# Substitutions in a minibinder against a Reyranella acetyltransferase

The target is a GNAT family acetyltransferase from Reyranella.

Target sequence: MKDLVIRSAGPDDTAAISALVQRTVRISNGKDYQAQAIELIVANFAADKVGQRMAERDVFVCQQGDRVVGTIALGGDRLRSLFVDPELQQVGVGARLVAHLEAHARKVGVRELSLSSSLTARGFYERLGYRLIELQEHDGVSTFLMAKVLG

Starting minibinder: MSEEERRRELERRAEKKVKELFREAREAGIDIKDPEALLDLVIDYIDEVLDEGELMEFKFALIDAAFKYMEEEGAKEGLEGAFREVVRRKRRR

Co-folded model of the target and the binder:
Amino acid sequence: MKDLVIRSAGPDDTAAISALVQRTVRISNGKDYQAQAIELIVANFAADKVGQRMAERDVFVCQQGDRVVGTIALGGDRLRSLFVDPELQQVGVGARLVAHLEAHARKVGVRELSLSSSLTARGFYERLGYRLIELQEHDGVSTFLMAKVLG
Amino acid sequence: MSEEERRRELERRAEKKVKELFREAREAGIDIKDPEALLDLVIDYIDEVLDEGELMEFKFALIDAAFKYMEEEGAKEGLEGAFREVVRRKRRR
Repeated sequence: MKDLVIRSAGPDDTAAISALVQRTVRISNGKDYQAQAIELIVANFAADKVGQRMAERDVFVCQQGDRVVGTIALGGDRLRSLFVDPELQQVGVGARLVAHLEAHARKVGVRELSLSSSLTARGFYERLGYRLIELQEHDGVSTFLMAKVLG
Repeated sequence: MSEEERRRELERRAEKKVKELFREAREAGIDIKDPEALLDLVIDYIDEVLDEGELMEFKFALIDAAFKYMEEEGAKEGLEGAFREVVRRKRRR
């Protein structure tokens, strides 16, 4: 994969991150759900919302040339908001973002990094060394609290 | 579990949850023929229970189930206006 660069994100990246996330959500779900349902959820990733969240987190992006193709955030000891452009999901952008976040987390003193995973993403995190801590349920729908000790 | 089986299970759980929310709302005196009130109820549940990135497919299924319920119960009139107003308010959160 050529010219992938991972770097810290700042306020000037808010619009690009918003566009990446909204496009990813629309593409990944557009054939399965009605446009109105998608737009109600996509509104939660508008630029002002993204900017508010970025103010409370350490945010990183993956760029291909000038285009932001992935993003991840550290909020306290939690891995948050991993989004990867669907066209690049099979080339390791996600794993590289997680590795970058883990290196950063070690540097800032986080000893154990945790996350909440869907069933479909569980295997991805298991392959990266995260282990299941607890099954959590919301009205019968499960999320998986997962964690990794950082050396 | 196949992708189709997983999606159907999410849809069943979303339908069950929407019926529960709207039954409880009716018992509390909320007009179940007011689509804006019903959409707000579903959106408030989504926002209360889950972070912005969690259970995305379930959130979609809940909203789809809410639209289906409102169409079947005769609250179809005003849905487009209600949708626009809820989206407008949500962008300000």

All structures and binding changes described here are computational predictions, not experimental observations.

## Step 1: R13E and Y45F

Binder R13, in helix 1, rests against target G140 and V141, while Y45, in helix 2, hydrogen-bonds to target D139. The pair of substitutions is computed to be neutral and is not kept. E13 only grazes target S142, and F45 trades the hydrogen bond for contact with target V141, so gains and losses may cancel.

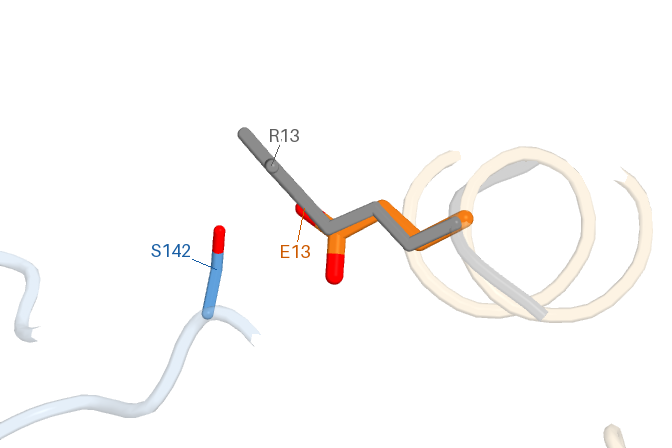
R13E beside target S142, with the old binder overlaid on the new pose, the old side chain gray, the new orange and the target blue. Dashes in these pictures mark polar contacts in a single prediction; some don't hold up in repeat predictions, and the text doesn't count them.

## Step 2: F60I and E80D

Binder F60, in helix 3, lies among target V25, N29, Y33, A37, I38 and I41; E80, in helix 4, brushes target Q36. The variant comes out far ahead in the prediction and becomes the working design. I60 keeps all those neighbors but V25, D80 hydrogen-bonds to target Q36, and binder R7 and E11 reach target Y33. The smaller isoleucine may let the helices settle together, though neither substitution is tested alone.

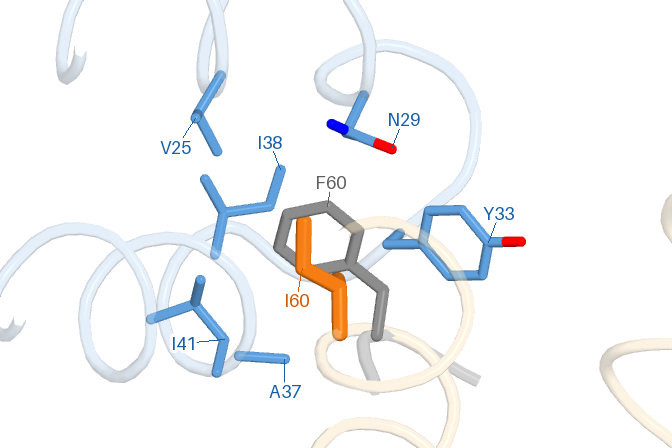
F60I among target V25, N29, Y33, A37, I38 and I41.

## Step 3: R23E and M56D

Binder R23, in helix 1, has no lasting target contact, whereas M56, in helix 3, touches target V25, I41 and F45. The calculation strongly disfavors the pair, which is dropped. D56 loses target V25, and binder E52 loses its packing against target F45 and R53. Placing a carboxylate against a nonpolar patch is the likely cost.

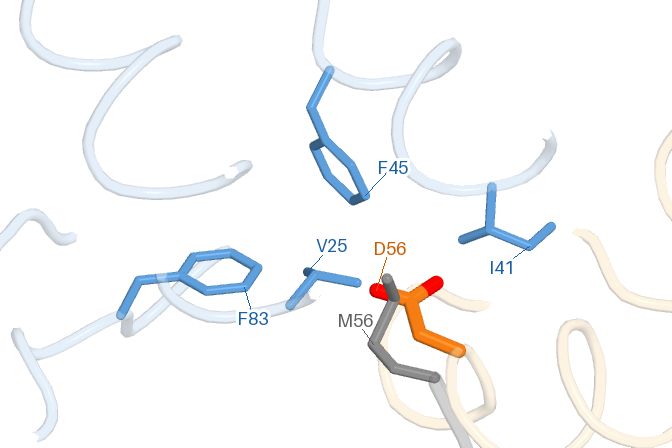
M56D with target V25, I41, F45 and F83.

## Step 4: Y45E and D80P

Binder Y45 and D80 hydrogen-bond to target D139 and Q36, respectively. This variant comes out behind in the prediction and is set aside. Both bonds disappear, and E45 brings negative charge close to target D139. Repulsion probably contributes, and proline may also strain helix 4.

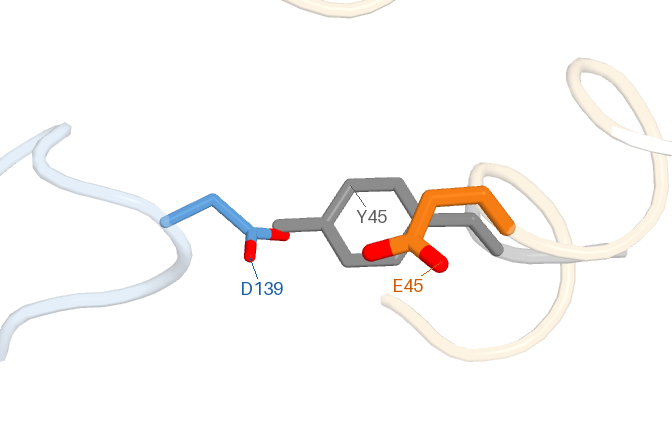
Y45E next to target D139.

## Step 5: M56D and I60D

Binder M56 and I60 together cover a largely nonpolar surface that includes target V25, I38, I41 and F45. The change is computed to be highly unfavorable and is discarded. No reliable bound arrangement emerges, plausibly because two carboxylates would have to shed water without finding charged partners.

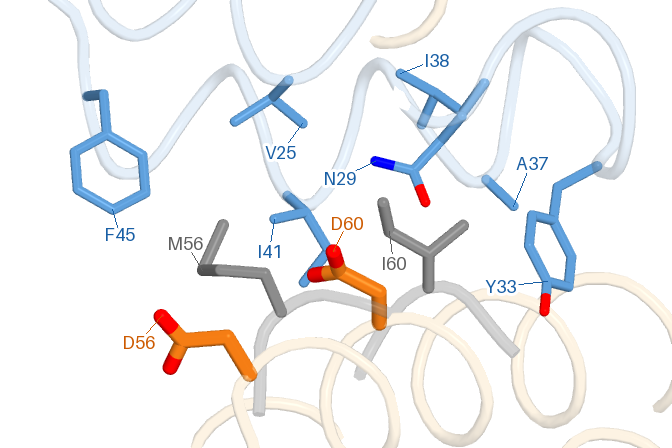
M56D and I60D overlaid on the earlier pose, with target V25, N29, Y33, A37, I38, I41 and F45.

## Step 6: V49R and K59Q

Binder V49, in helix 2, contacts target H138, and K59, in helix 3, contacts target I41. The calculation favors the pair, and both enter the working design. R49 only skims target H138, Q59 stays on target I41, and binder M56 gains target F83. Removing a charge beside isoleucine may help, but the contacts offer no clear explanation.

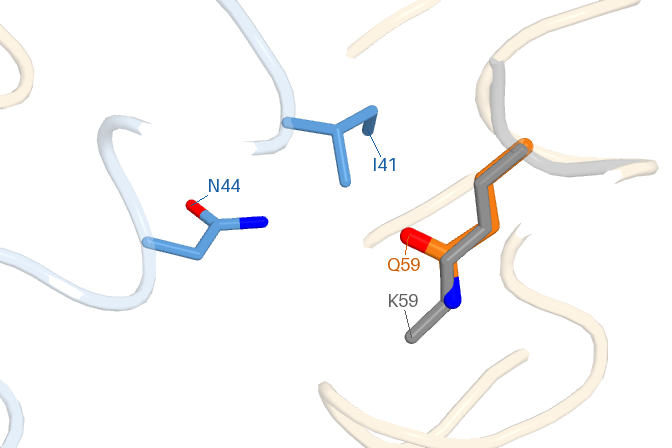
K59Q with target I41 and N44.

## Step 7: L10F and F83L

Binder L10, in helix 1, touches target V141; F83, in helix 4, spans target Q36, E39 and L40. The variant falls far behind in the prediction and is not kept. F10 retains its partner, but L83 no longer reaches target E39, and binder F67 loses target L40. Thinner coverage of this target helix may be responsible, though extra bulk at binder position 10 could also matter.

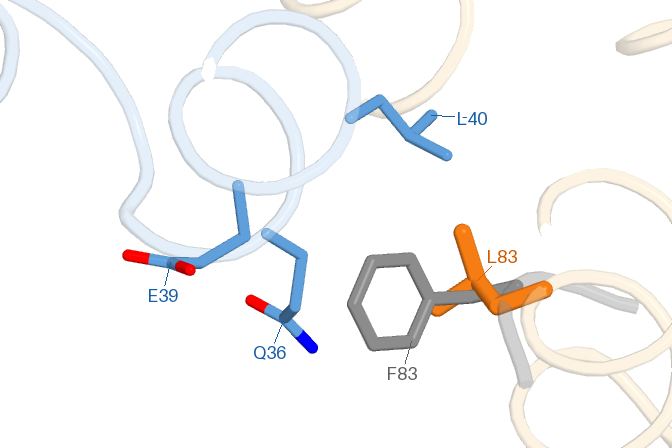
F83L against target Q36, E39 and L40.

## Step 8: D64E and V87P

Binder D64, in helix 3, touches target Y33 and hydrogen-bonds to the side chain and backbone of target Q34. Binder V87, in helix 4, leans on target L40. The pair is strongly disfavored by the calculation and dropped. E64 preserves only part of the bonding, and P87 loses steady contact. The longer acid may fit poorly, and proline probably distorts the helix.

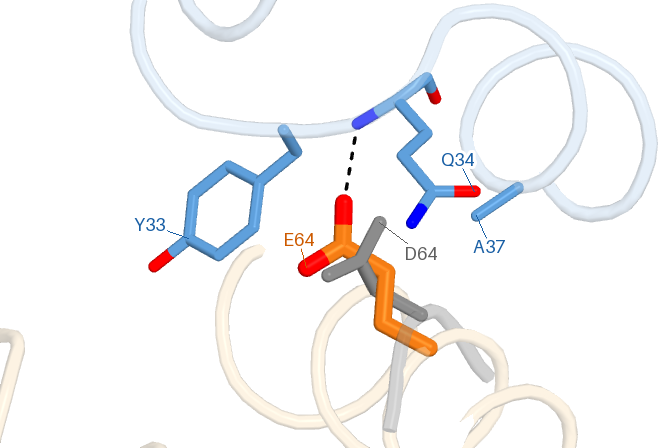
D64E with target Y33, Q34 and A37.

## Step 9: E52V and I60Y

Binder E52, in the loop before helix 3, touches target F45 and forms salt bridges with target R53 and R57. Binder I60 nestles among target residues including Y33 and I41. The variant is computed to be very unfavorable and is discarded. It cannot be placed on the target with confidence. Valine cannot form salt bridges, and tyrosine may crowd the site that isoleucine fills.

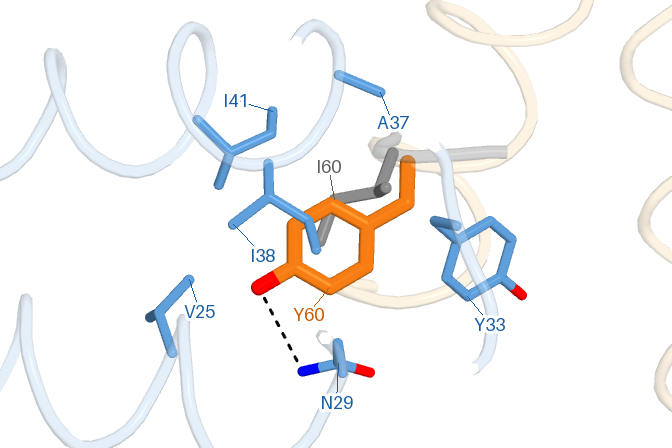
I60Y with target V25, N29, Y33, A37, I38 and I41.

## Step 10: Y45H and E57D

Binder Y45 hydrogen-bonds to target D139, and E57, in helix 3, to target Y33. The variant comes out behind in the prediction, so the working design stands. H45 keeps its bond, but D57 only grazes target N29 and Y33, suggesting that aspartate is too short here.

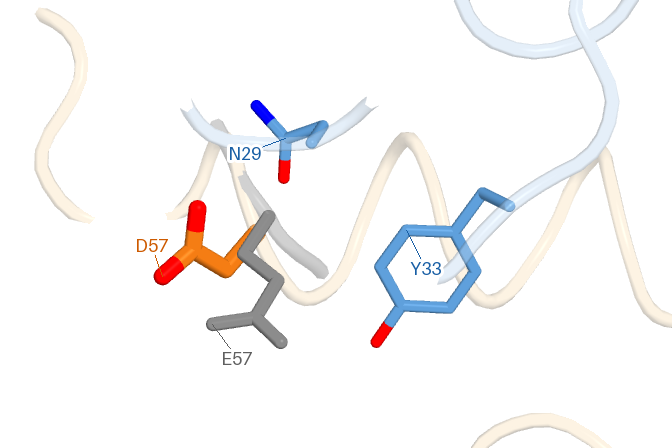
E57D near target N29 and Y33.

## Step 11: L50M and I63V

Binder L50, in the loop, contacts target H138; I63, in helix 3, contacts target A37, L40 and I41. The calculation shows no clear preference, and neither substitution is kept. M50 hardly reaches its partner, while V63 retains the same neighbors, so a smaller branched side chain appears tolerable there.

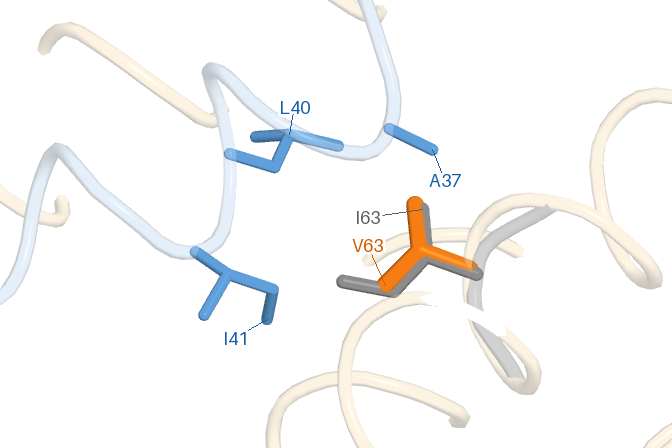
I63V against target A37, L40 and I41.

## Step 12: G53D and K90R

Binder G53, in the loop, brushes target F45. Binder K90, in helix 4, lies along target L40 and A43 and hydrogen-bonds to target N44. The pair is computed to be favorable and joins the working design. D53 forms a salt bridge with target R80 and hydrogen bonds with target S81, while R90 bonds to the backbone of target L40. Binder E52 also gains target R80. Better charge pairing is a plausible cause, although R90 may share the credit.

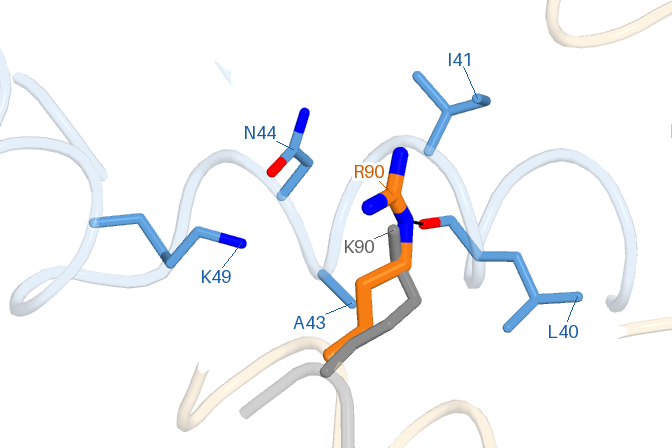
K90R with target L40, I41, A43, N44 and K49.

## Step 13: L39Y and I60H

Binder L39, in helix 2, scarcely meets target L40, while I60 contacts target N29, Y33, A37, I38 and I41. The variant lands far behind in the prediction and is dropped. Y39 now rests on target L40; H60 hydrogen-bonds to target N29 but loses target A37 and I38. The polar bond seems a poor exchange for nonpolar packing.

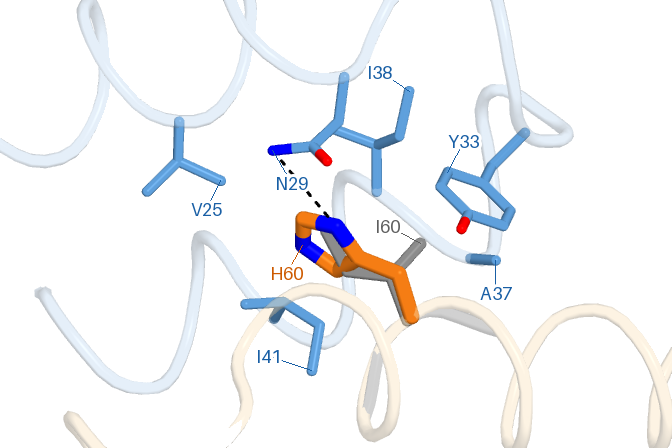
I60H amid target V25, N29, Y33, A37, I38 and I41.

## Step 14: E11L and V87A

Binder E11, in helix 1, touches target Y33, and V87 touches target L40. The prediction is about level, leaving the working design unchanged. L11 keeps its partner, while A87 only skims target L40 and A43. This hints that the lost valine contact alone does not explain step 8.

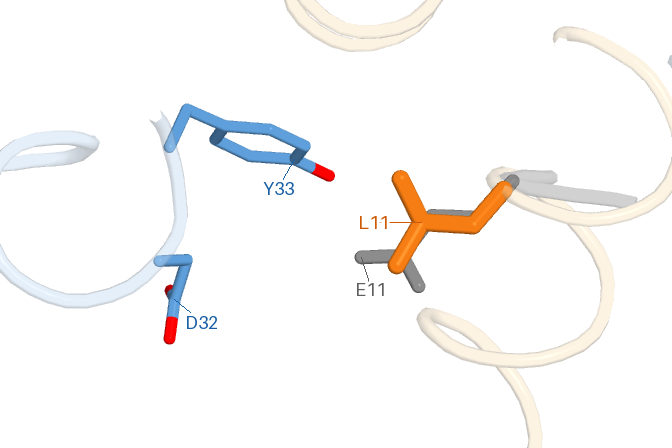
E11L beside target D32 and Y33.

## Step 15: R6M and E52R

Binder R6, in helix 1, grazes target T120, and E52 pairs with target R53, R57 and R80. The calculation disfavors the variant, which is set aside. M6 settles against target L119 and T120, while R52 turns to target S116 and H138. These contacts apparently fail to repay the lost salt bridges.

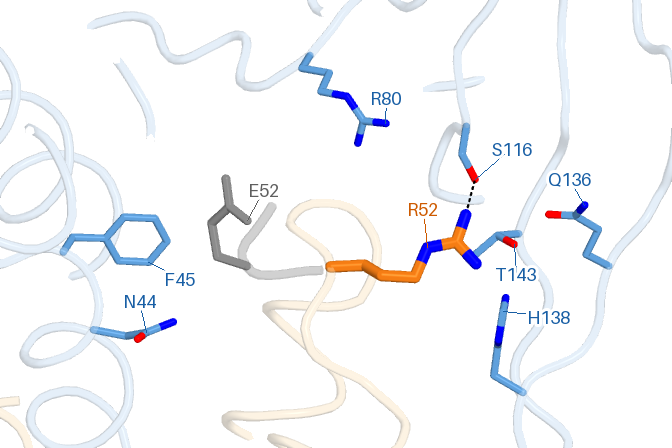
E52R with target N44, F45, R80, S116, Q136, H138 and T143.

## Step 16: R6L and K68E

Binder R6 lightly touches target T120, as K68, in helix 3, does target Q34. The pair is computed to make little difference and is not carried forward. L6 contacts target L119, and E68 remains marginal, consistent with both positions lying at the rim of the interface.

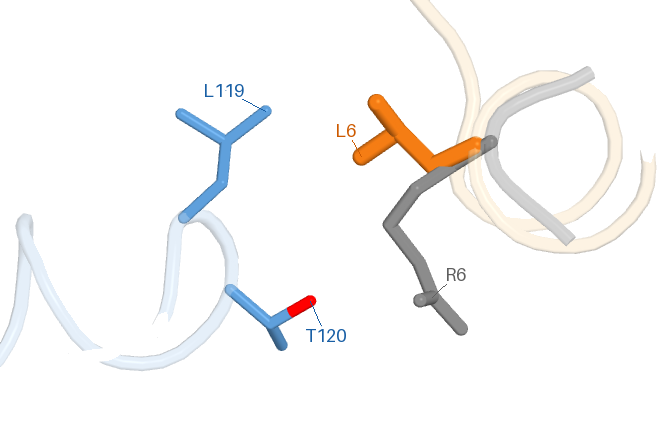
R6L near target L119 and T120.

## Step 17: R49E and E52M

Binder R49 brushes target H138, while E52 bridges to target R53, R57 and R80. The change is computed to be unfavorable and is not kept. E49 stays peripheral, and M52 lies against target N44 and F45. Although binder D53 and E54 gain salt bridges, losing those of E52 probably costs more.

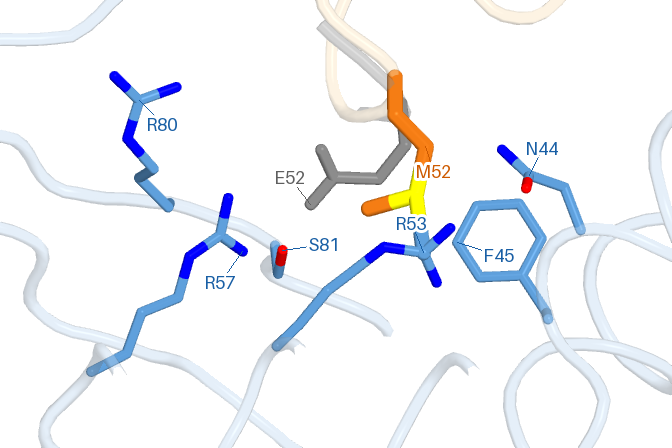
E52M with target N44, F45, R53, R57, R80 and S81.

## The final design

The best design comes from step 12 and carries V49R, G53D, K59Q, F60I, E80D and K90R. It comes out far ahead of the start in the prediction, with a confidently modelled interface.

Final sequence: MSEEERRRELERRAEKKVKELFREAREAGIDIKDPEALLDLVIDYIDERLDEDELMEFQIALIDAAFKYMEEEGAKEGLDGAFREVVRRRRRR

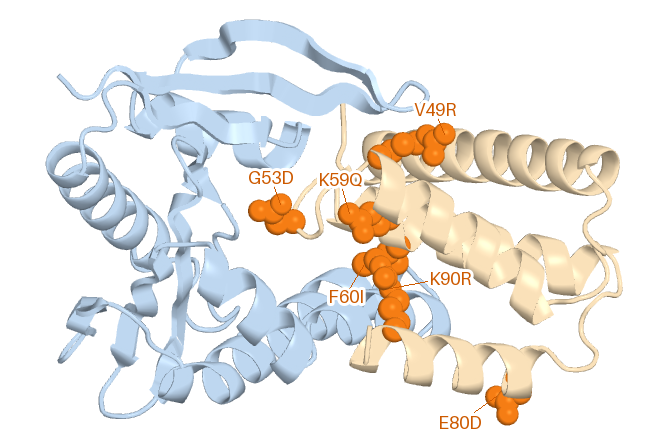
The final complex, with the target pale blue, the binder pale orange and the substituted side chains as orange spheres.

## What the target wants

Because substitutions come in pairs, preferences at single positions are inferences. The predictions favor nonpolar coverage of target A37, I38, L40, I41 and F45. On the binder, that means isoleucine at 60, methionine at 56, a branched aliphatic residue at 63 and probably phenylalanine at 83.

Beside this core, they favor an acidic binder loop, with D51, E52 and D53 facing the patch of target R53, R57 and R80. They also favor polar side chains of suitable reach: binder E57 for target Y33, and binder D64 for target Q34. Binder positions 6, 11 and 68 appear more permissive.

The predictions argue against aspartate at binder 56, charged or aromatic residues at 60, loss of the acid at 52, an acid at 45 facing target D139, and proline in helix 4.